# Reshaping a nanobody against ribosomal protein L7ae

The target is 50S ribosomal protein L7ae from Tumebacillus, possibly a single domain of it: MNDGRIYNLLGLAMRAGALTAGNDACMSSVRSGKAALAVIASDTGGNAKKKYADKCKHYGVPLVELGTKDSLGHAVGKAQNAILVLTDRGFAHRILQLTGENIGGEAH

The starting binder is a nanobody of 114 residues: QVQLVESGGGLVQAEGSLRLSCLVSGDTSTFISIGWYRQAPGKQREFVARIDALGIIEYADSVRGRFTISKDNSKKTLYLQMGSLQPEDTAVYYCRLVSLRSYWGQGTQVTVSS

A model of the two together, with the target as the first chain:
Amino acid sequence: MNDGRIYNLLGLAMRAGALTAGNDACMSSVRSGKAALAVIASDTGGNAKKKYADKCKHYGVPLVELGTKDSLGHAVGKAQNAILVLTDRGFAHRILQLTGENIGGEAH
Amino acid sequence: QVQLVESGGGLVQAEGSLRLSCLVSGDTSTFISIGWYRQAPGKQREFVARIDALGIIEYADSVRGRFTISKDNSKKTLYLQMGSLQPEDTAVYYCRLVSLRSYWGQGTQVTVSS
């Protein structure tokens, strides 16, 4: 399990200005076309998940479910955080790679 | 839940071509990638090709230049166009979708005769 690499990369993206956190800022990025990838915590409430899924689908933004509100918050210097947006395709691509490796159970 | 059904396998001569299809049904509102794996008798399942949520495509070195992965979102179908087939490509080919977990199809047999 390489969850630490994913969360370290989220922290790097935040420091590089390539990550937006928080509900209003993330929704704004999705609507404006700046969002490359949206990330939602697995323990986010069902109504909120549906809201983001519908908005991301409408604006053509990929959405993945990853981590918990605690783990996403910790990665970006907050106590909790339900939703993140990556605004850089390079970081977004790397997050997708690492997430897929963890979920797939594939060796390497 | 997500369900994947492969089709298009069969027997083909060496240097021949074959197109595999994978019909995707169920909830795909969150996905990370979709792709193809294969397993030859007595061997471990190996990666063939994938398309990620950003549309980025990857191929295994053994198939690069010979196989083409594509998808048609309106038909909810993933394709693998296989060209220049060799006996070593003989395997069961599996469609895989990665989201919160991995979903696998039941596979379709491809046999390449020499």
């Amino acid at each position: 399990m390489n969850d630490g690499r994913i969360y370290n990369l989220l922290g790097l993206a935040m420091r590089a200005g390539a990550l937006t956190a928080g509900n209003d800022a993330c929704m704004s990025s999705v609507r404006s076309g700046k969002a490359a990838l949206a990330v939602i915590a697995s323990d986010t409430g069902g109504n909120a998940k549906k809201k983001y899924a519908d908005k991301c689908k409408h604006y053509g933004v990929p959405l993945v479910e990853l981590g918990t509100k605690d783990s996403l918050g910790h990665a970006v210097g907050k106590a909790q955080n339900a939703i993140l947006v990556l605004t850089d395709r390079g970081f977004a691509h790397r997050i997708l790679q690492l997430t897929g490796e963890n979920i797939g159970g594939e060796a390497h | 839940q997500v369900q994947l059904v492969e089709s298009g396998g069969g027997l083909v001569q060496a240097e021949g071509s074959l197109r595999l299809s994978c019909l995707v049904s169920g909830d795909t509102s969150t996905f990370i990638s979709i792709g193809w794996y294969r397993q030859a008798p007595g061997k471990q399942r190996e990666f063939v090709a994938r398309i990620d949520a950003l549309g980025i495509i990857e191929y295994a070195d053994s198939v690069r230049g010979r196989f083409t992965i594509s998808k048609d979102n309106s038909k909810k179908t993933l394709y693998l166009q296989m060209g220049s087939l060799q006996p070593e490509d003989t395997a069961v080919y599996y469609c895989r979708l990665v989201s919160l977990r991995s979903y696998w199809g039941q596979g379709t047999q491809v046999t390449v005769s020499s």

The site combines a helical face of the target, carrying H93, L96, T99 and I103, with a neighbouring strand running from L63 to E65. The nanobody's CDR1 loop spans strand and helix, CDR2 sits around target H93 and L96, and CDR3 reaches target E65 and I103. Residues are numbered sequentially along each chain, with no antibody numbering scheme.

Every structure and binding change here is computed by a model, and none is measured. Each design makes its swaps on the template, meaning the best nanobody so far, and is compared with it.

1. Gain, loss or no change from I32E? A large predicted loss. In CDR1, I32 rests against target V64, L96 and T99, and with glutamate the model finds no convincing way to dock the nanobody. Pushing a charge into this mostly greasy patch probably costs water contacts that nothing there replaces.

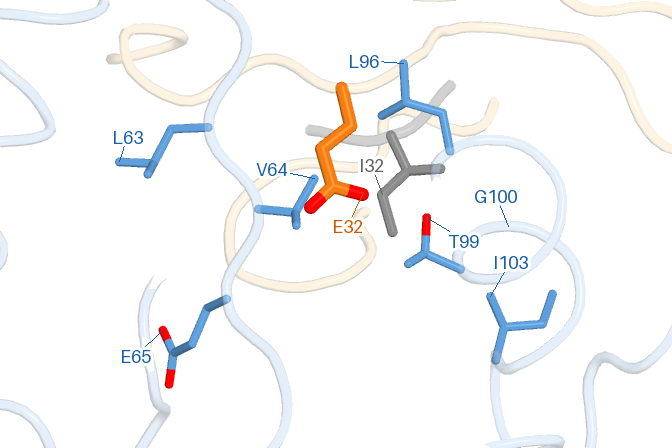
I32E near target V64, L96 and T99, with the old side chain in gray, the new one in orange and the target's residues in blue. These views use one predicted model apiece and draw its polar contacts as dashes; the discussion ignores those that don't recur across predictions.

2. What is the best estimate for R96M: stronger, weaker or similar binding? Similar, by this estimate, so the template stays. The nanobody's R96, in CDR3, only grazes target G104, and methionine makes no lasting contact. The positive charge seems dispensable in this template.

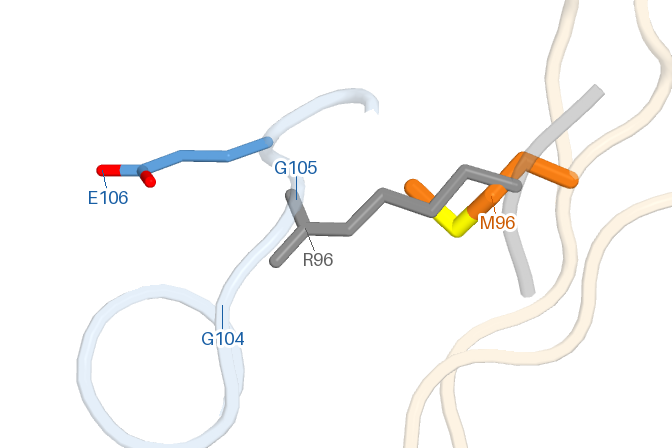
R96M beside target G104, G105 and E106.

3. Does T28I do anything to binding at all? Not really, it is predicted to be neutral and is not kept. Neither threonine nor isoleucine at this CDR1 position holds a contact with the target, so the extra hydrophobic surface has no apparent partner.

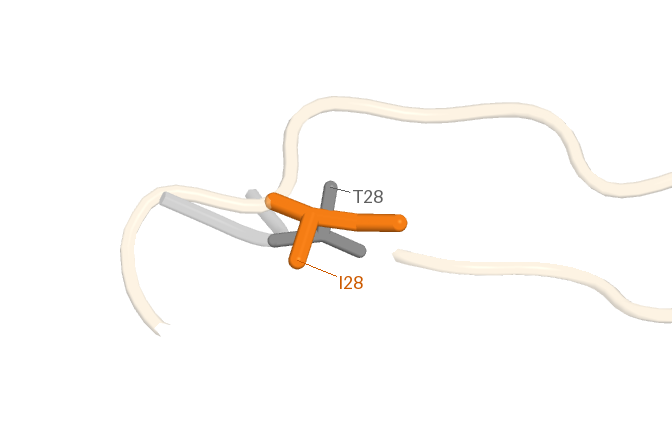
T28I, with no target residue close enough to draw.

4. Is S102F a gain, a loss or neither? A steep loss, as modelled. S102 in CDR3 brushes target I103 and G104, whereas the phenylalanine design has no reliable docked position. A light contact need not mean spare room, and the ring may crowd the target's backbone.

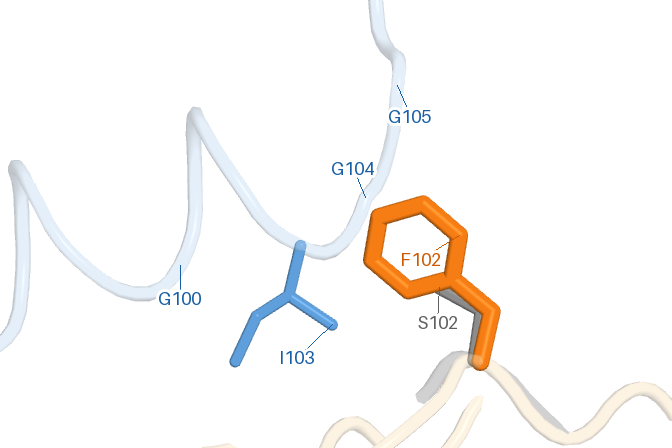
S102F laid onto the template's pose, near target G100, I103, G104 and G105.

5. Would I56E with S99G strengthen, weaken or preserve binding? The pair weakens it greatly, by this estimate. I56 in CDR2 leans on target H93, and S99 in CDR3 skims target I103. After the swaps, no trustworthy complex emerges. Glutamate may spoil the nonpolar contact with histidine, or glycine may loosen CDR3, but their effects cannot be separated.

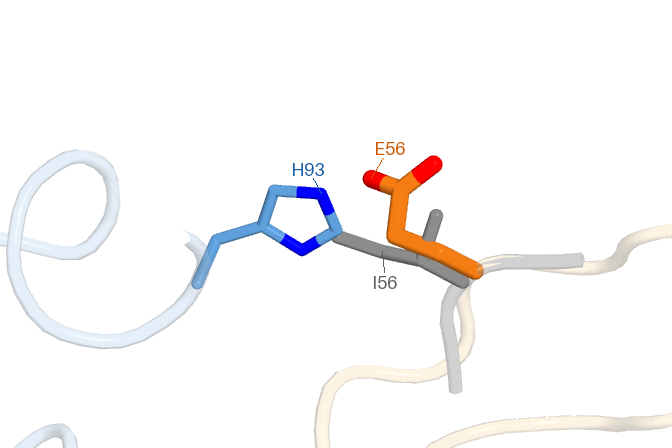
I56E next to target H93.

6. Do I32T and D52N together make any difference? Hardly any is predicted, and the template stands. T32 keeps target L96 and T99 but lets go of V64. In CDR2, D52's hydrogen bond to target H93 gives way to N52 resting on target L96. Elsewhere, the nanobody's R96 gains a hydrogen bond to the backbone of target I103, and its L100 meets target S42. These changes may offset one another. Threonine branches close to the backbone like isoleucine, which could explain why it is tolerated.

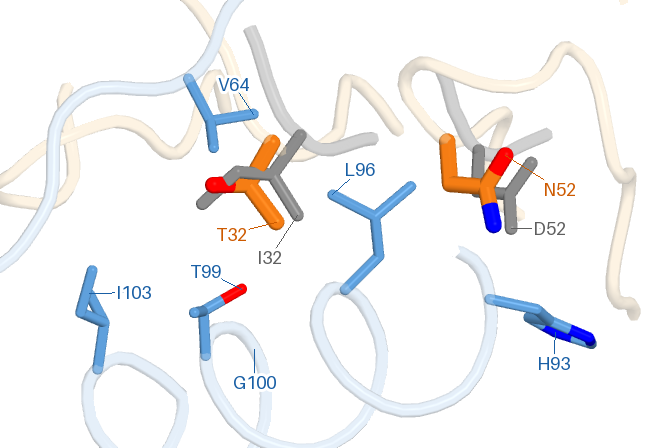
I32T and D52N among target V64, H93, L96 and T99.

7. Gain, loss or no change from L100F plus R101K? No real change in the prediction, so neither is kept. L100 lies against target E65, while F100 leaves it and just reaches target I103. Arginine and lysine at 101 both brush that same isoleucine and carry the same charge. The contact between this part of CDR3 and target E65 looks negotiable.

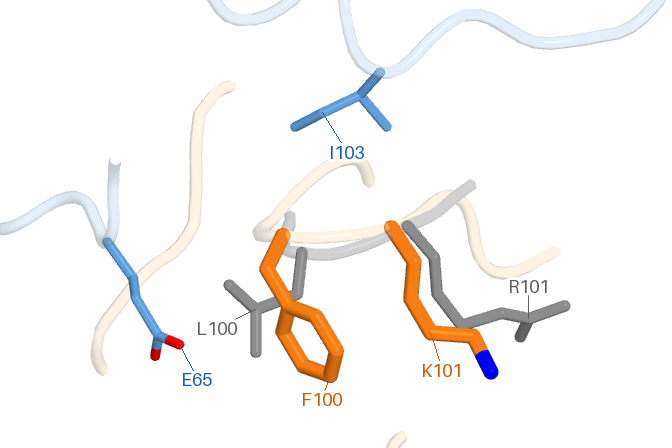
L100F and R101K near target E65 and I103.

8. Is E58P expected to strengthen, weaken or preserve binding? To weaken it sharply. E58, at the end of CDR2, has only a glancing contact with target Q97, yet the proline design cannot be placed with confidence. So faint a contact hardly explains the drop. Proline restricts the backbone and lacks an amide hydrogen, so it may distort the strand supporting the loop.

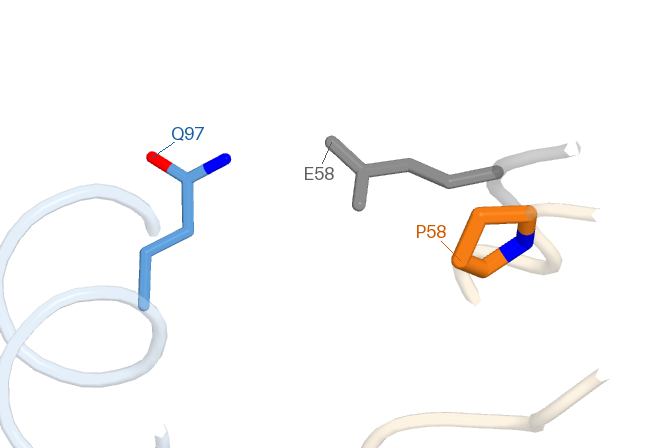
E58P beside target Q97.

9. Does L54Q affect binding at all? Yes, it is predicted to weaken it severely. L54 in CDR2 nestles against target A92, H93 and L96, while its backbone hydrogen-bonds to target R89. Glutamine leaves no dependable binding arrangement. It is similar in size, so the likely trouble is a polar amide in a spot suited to hydrocarbon.

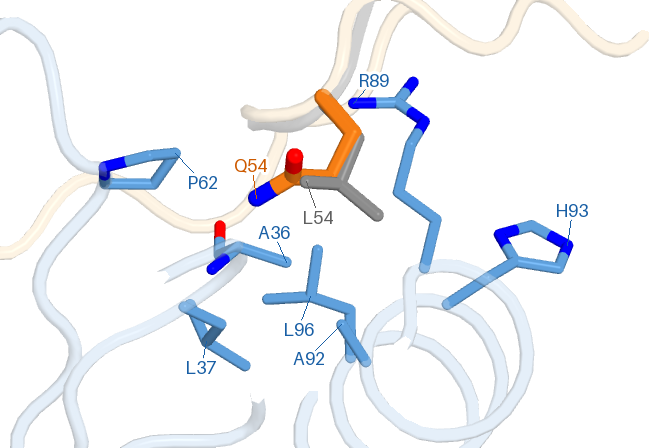
L54Q laid onto the template's pose, among target P62, R89, A92, H93 and L96.

10. Gain, loss or no change from I32Q? A large computed loss. Isoleucine's contacts with target V64, L96 and T99 give way to an uncertain docking, as they do with glutamate. Glutamine is uncharged, so charge cannot be the whole story. The patch seems to reject long polar side chains while accepting the compact threonine of design 6.

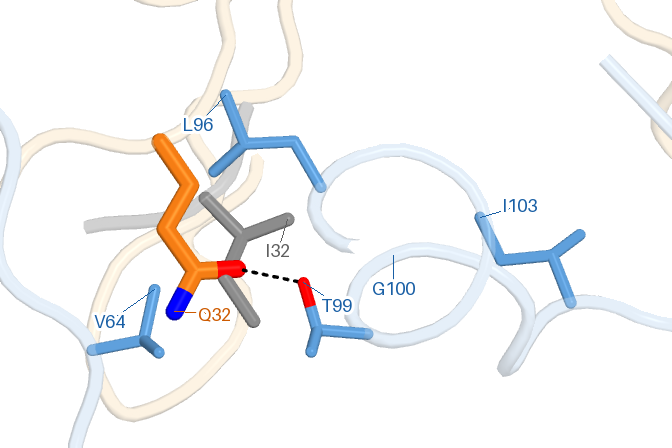
I32Q facing target V64, L96 and T99.

11. What is the best estimate for D52E: stronger, weaker or similar binding? Much weaker, by this estimate. D52 hydrogen-bonds to target H93, and glutamate yields no credible complex despite keeping the charge. Losing that bond is an incomplete explanation, since design 6 manages without it. Perhaps the extra carbon carries the charge into an awkward place near target L96.

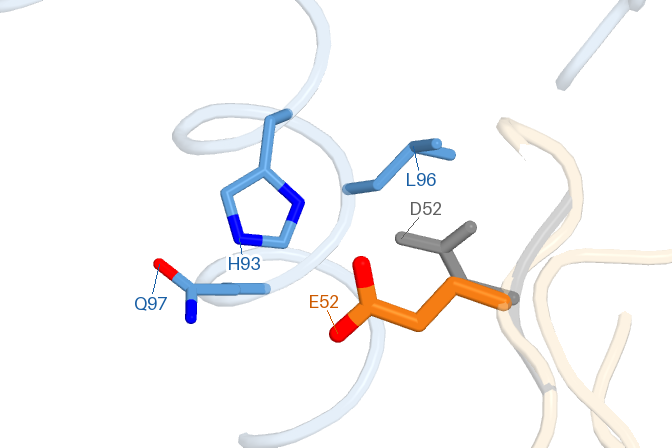
D52E laid onto the template's pose, near target H93, L96 and Q97.

12. Do A53W and L100H together do anything to binding? Yes, they weaken it heavily in the model. A53 in CDR2 tucks against target P62 and L96, and L100 in CDR3 touches target E65. With both replaced, the docking becomes unreliable. Tryptophan could easily overfill an alanine's space, though histidine may share the blame.

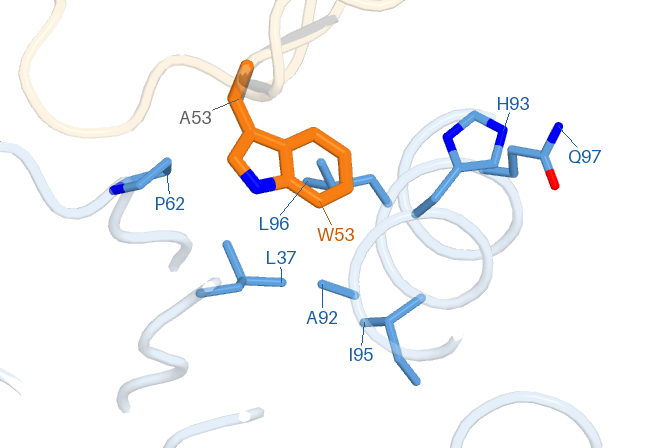
A53W laid onto the template's pose, near target L37, P62, H93 and L96.

13. Is R101E with S102Y a gain, a loss or neither? A major predicted loss. Both original CDR3 residues lightly touch target I103, and S102 also grazes target G104. The new design finds no secure placement. The tyrosine echoes design 4, suggesting again that a ring fits poorly at 102, but the charge reversal at 101 could also matter.

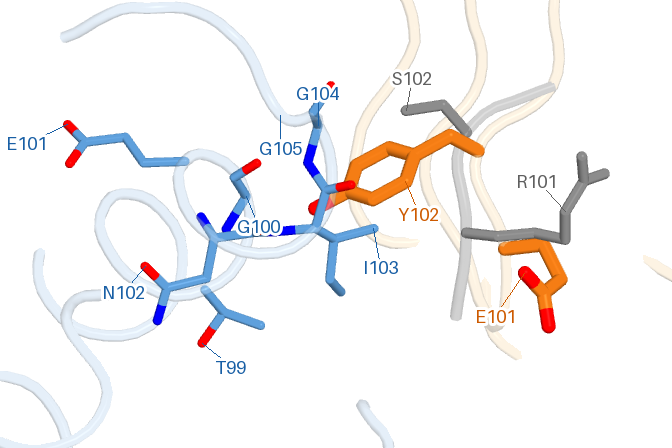
S102Y and R101E laid onto the template's pose, along the target stretch from T99 to G105.

14. Would A53M strengthen, weaken or preserve binding? It weakens it greatly, by this estimate. Alanine fits against target P62 and L96, while methionine gives no convincing complex. This time the swap acts alone. Methionine is both hydrophobic and flexible, so the result points to a shortage of space.

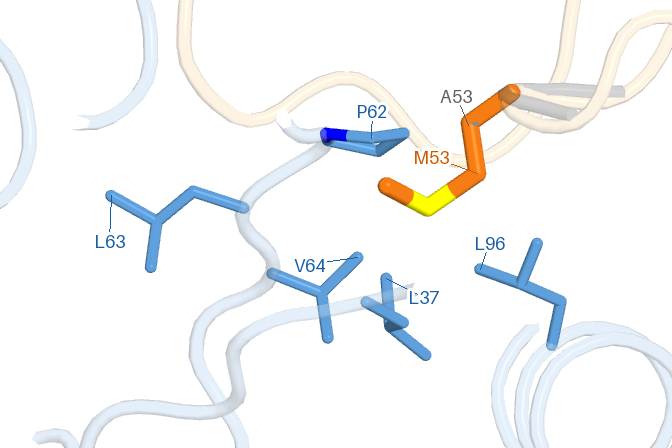
A53M laid onto the template's pose, near target L37, P62, V64 and L96.

15. Do S29R and I56M together change binding at all? Yes, a large weakening is predicted. S29 in CDR1 skims target L63, and I56 rests on target H93, but the pair of swaps leaves the docking unresolved. Arginine may be repelled by the nearby target K49 and K50, or methionine may fit the histidine less well. Either could be responsible.

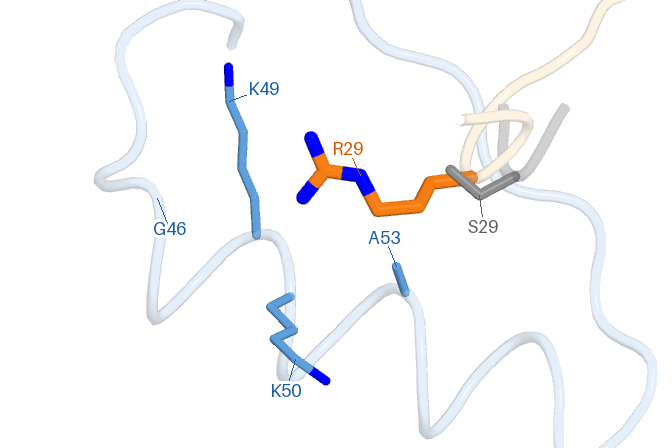
S29R near target G46, K49 and K50.

16. Gain, loss or no change from L54I plus V98I? A clear predicted gain, and both swaps enter the template. I54 keeps leucine's contacts with target A92, H93 and L96 and adds target P62, although the backbone hydrogen bond to target R89 drops out. In CDR3, I98 lies against target I103 as valine did. Elsewhere, the nanobody's framework Y37 meets target E106, its E58 hydrogen-bonds to target Q97, and its I32 loses target V64. Subtle reshaping of hydrophobic side chains may seat the interface better, but neither swap can claim the credit alone.

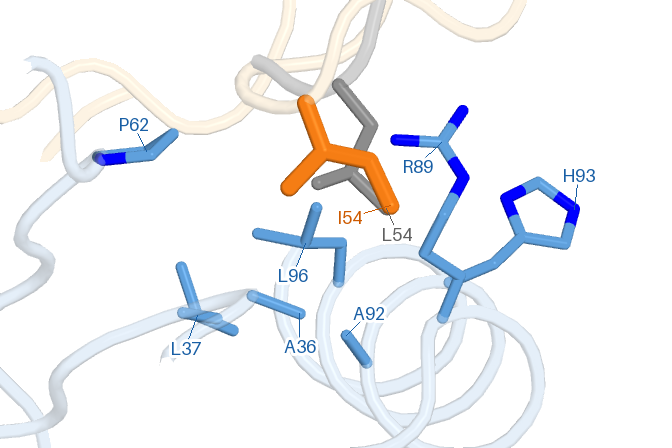
L54I among target P62, R89, A92, H93 and L96.

17. What is the best estimate for D52Y: stronger, weaker or similar binding? Much stronger, by this estimate, so Y52 joins I54 and I98 in the template. Before the swap, D52 hydrogen-bonds to target H93 and touches target L96. Tyrosine gives up the bond and spreads across target H93, L96 and Q97, while the nanobody's A53 loses its contact with that leucine. A broad, uncharged ring probably covers this helical face better than a carboxylate does. Glutamate's poor showing on the earlier template suggests that extra reach alone is not enough.

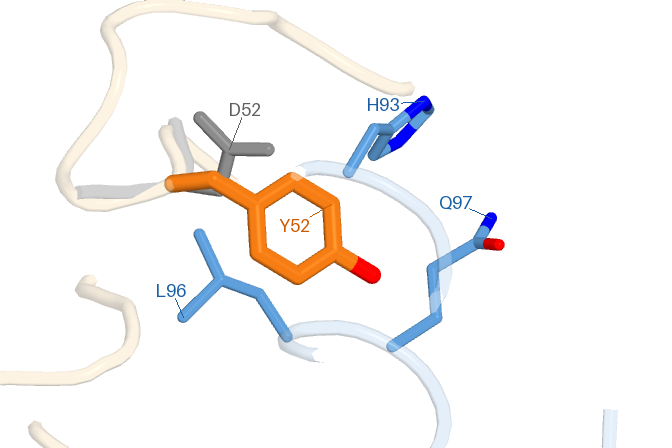
D52Y against target H93, L96 and Q97.

18. Does T30F do anything to binding at all? Yes, it is predicted to strengthen it, and the swap is kept. T30 in CDR1 touches only target L63. Phenylalanine holds that contact and extends to target K49, V64 and E65. Lysine and glutamate have nonpolar stems beneath their charged tips, so the ring plausibly finds a wider hydrophobic shelf than those names suggest.

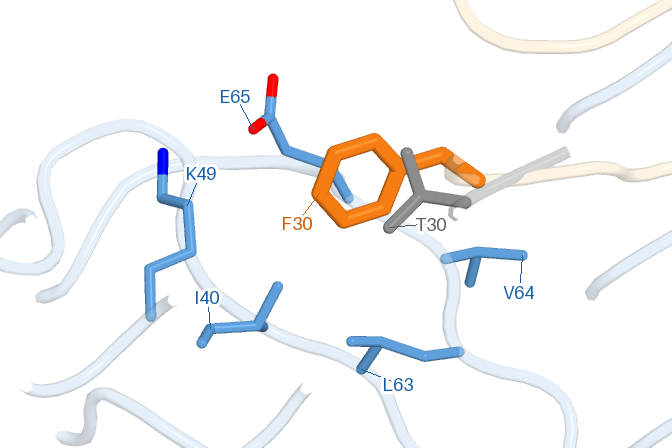
T30F among target I40, K49, L63, V64 and E65.

The best design overall carries T30F, D52Y, L54I and V98I. It is predicted to bind far better than the starting nanobody, and its modelled interface is a confident one.

Its sequence is: QVQLVESGGGLVQAEGSLRLSCLVSGDTSFFISIGWYRQAPGKQREFVARIYAIGIIEYADSVRGRFTISKDNSKKTLYLQMGSLQPEDTAVYYCRLISLRSYWGQGTQVTVSS

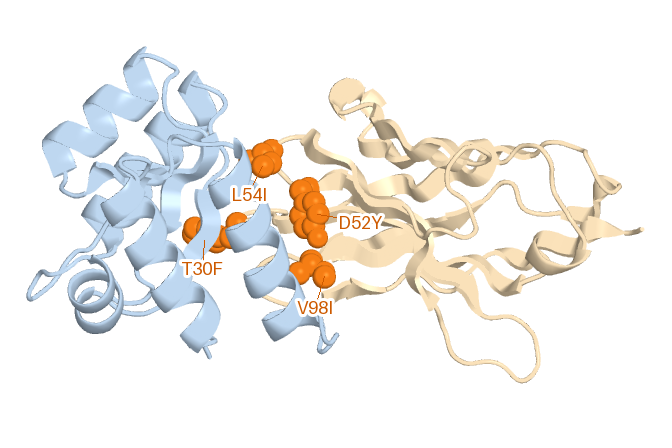
The whole final complex, with the target in pale blue, the nanobody in pale orange and the side chains that differ from the start as orange spheres.

So what does this target want? The predictions favor close-fitting, largely nonpolar cover over the helical face around target H93 and L96. On the nanobody, that means tyrosine at 52, a small alanine at 53 against target P62, and a branched hydrocarbon at 54. Isoleucines at 32 and 56 flank this core, on target L96 and T99 and on target H93 respectively. Beyond it, the model favors phenylalanine at 30 on the target's strand. Isoleucine at 98 covers target G100 and I103, though it is only tested alongside I54.

Polar contacts surround these patches in the final model. The nanobody's E58 hydrogen-bonds to target H93 and Q97, and the backbone of I54 bonds to target R89. Target E106 takes a hydrogen bond from the nanobody's Y37 and salt bridges from its R50 and R96, whose individual worth in this final design is untested.

The predictions argue against long polar side chains at nanobody position 32, glutamine at 54, glutamate at 52, proline at 58, bulk at 53 and aromatic rings at 102. They favor adding a ring where the target offers a surface to lie on, as at 30 and 52, and keeping side chains small where space looks tight.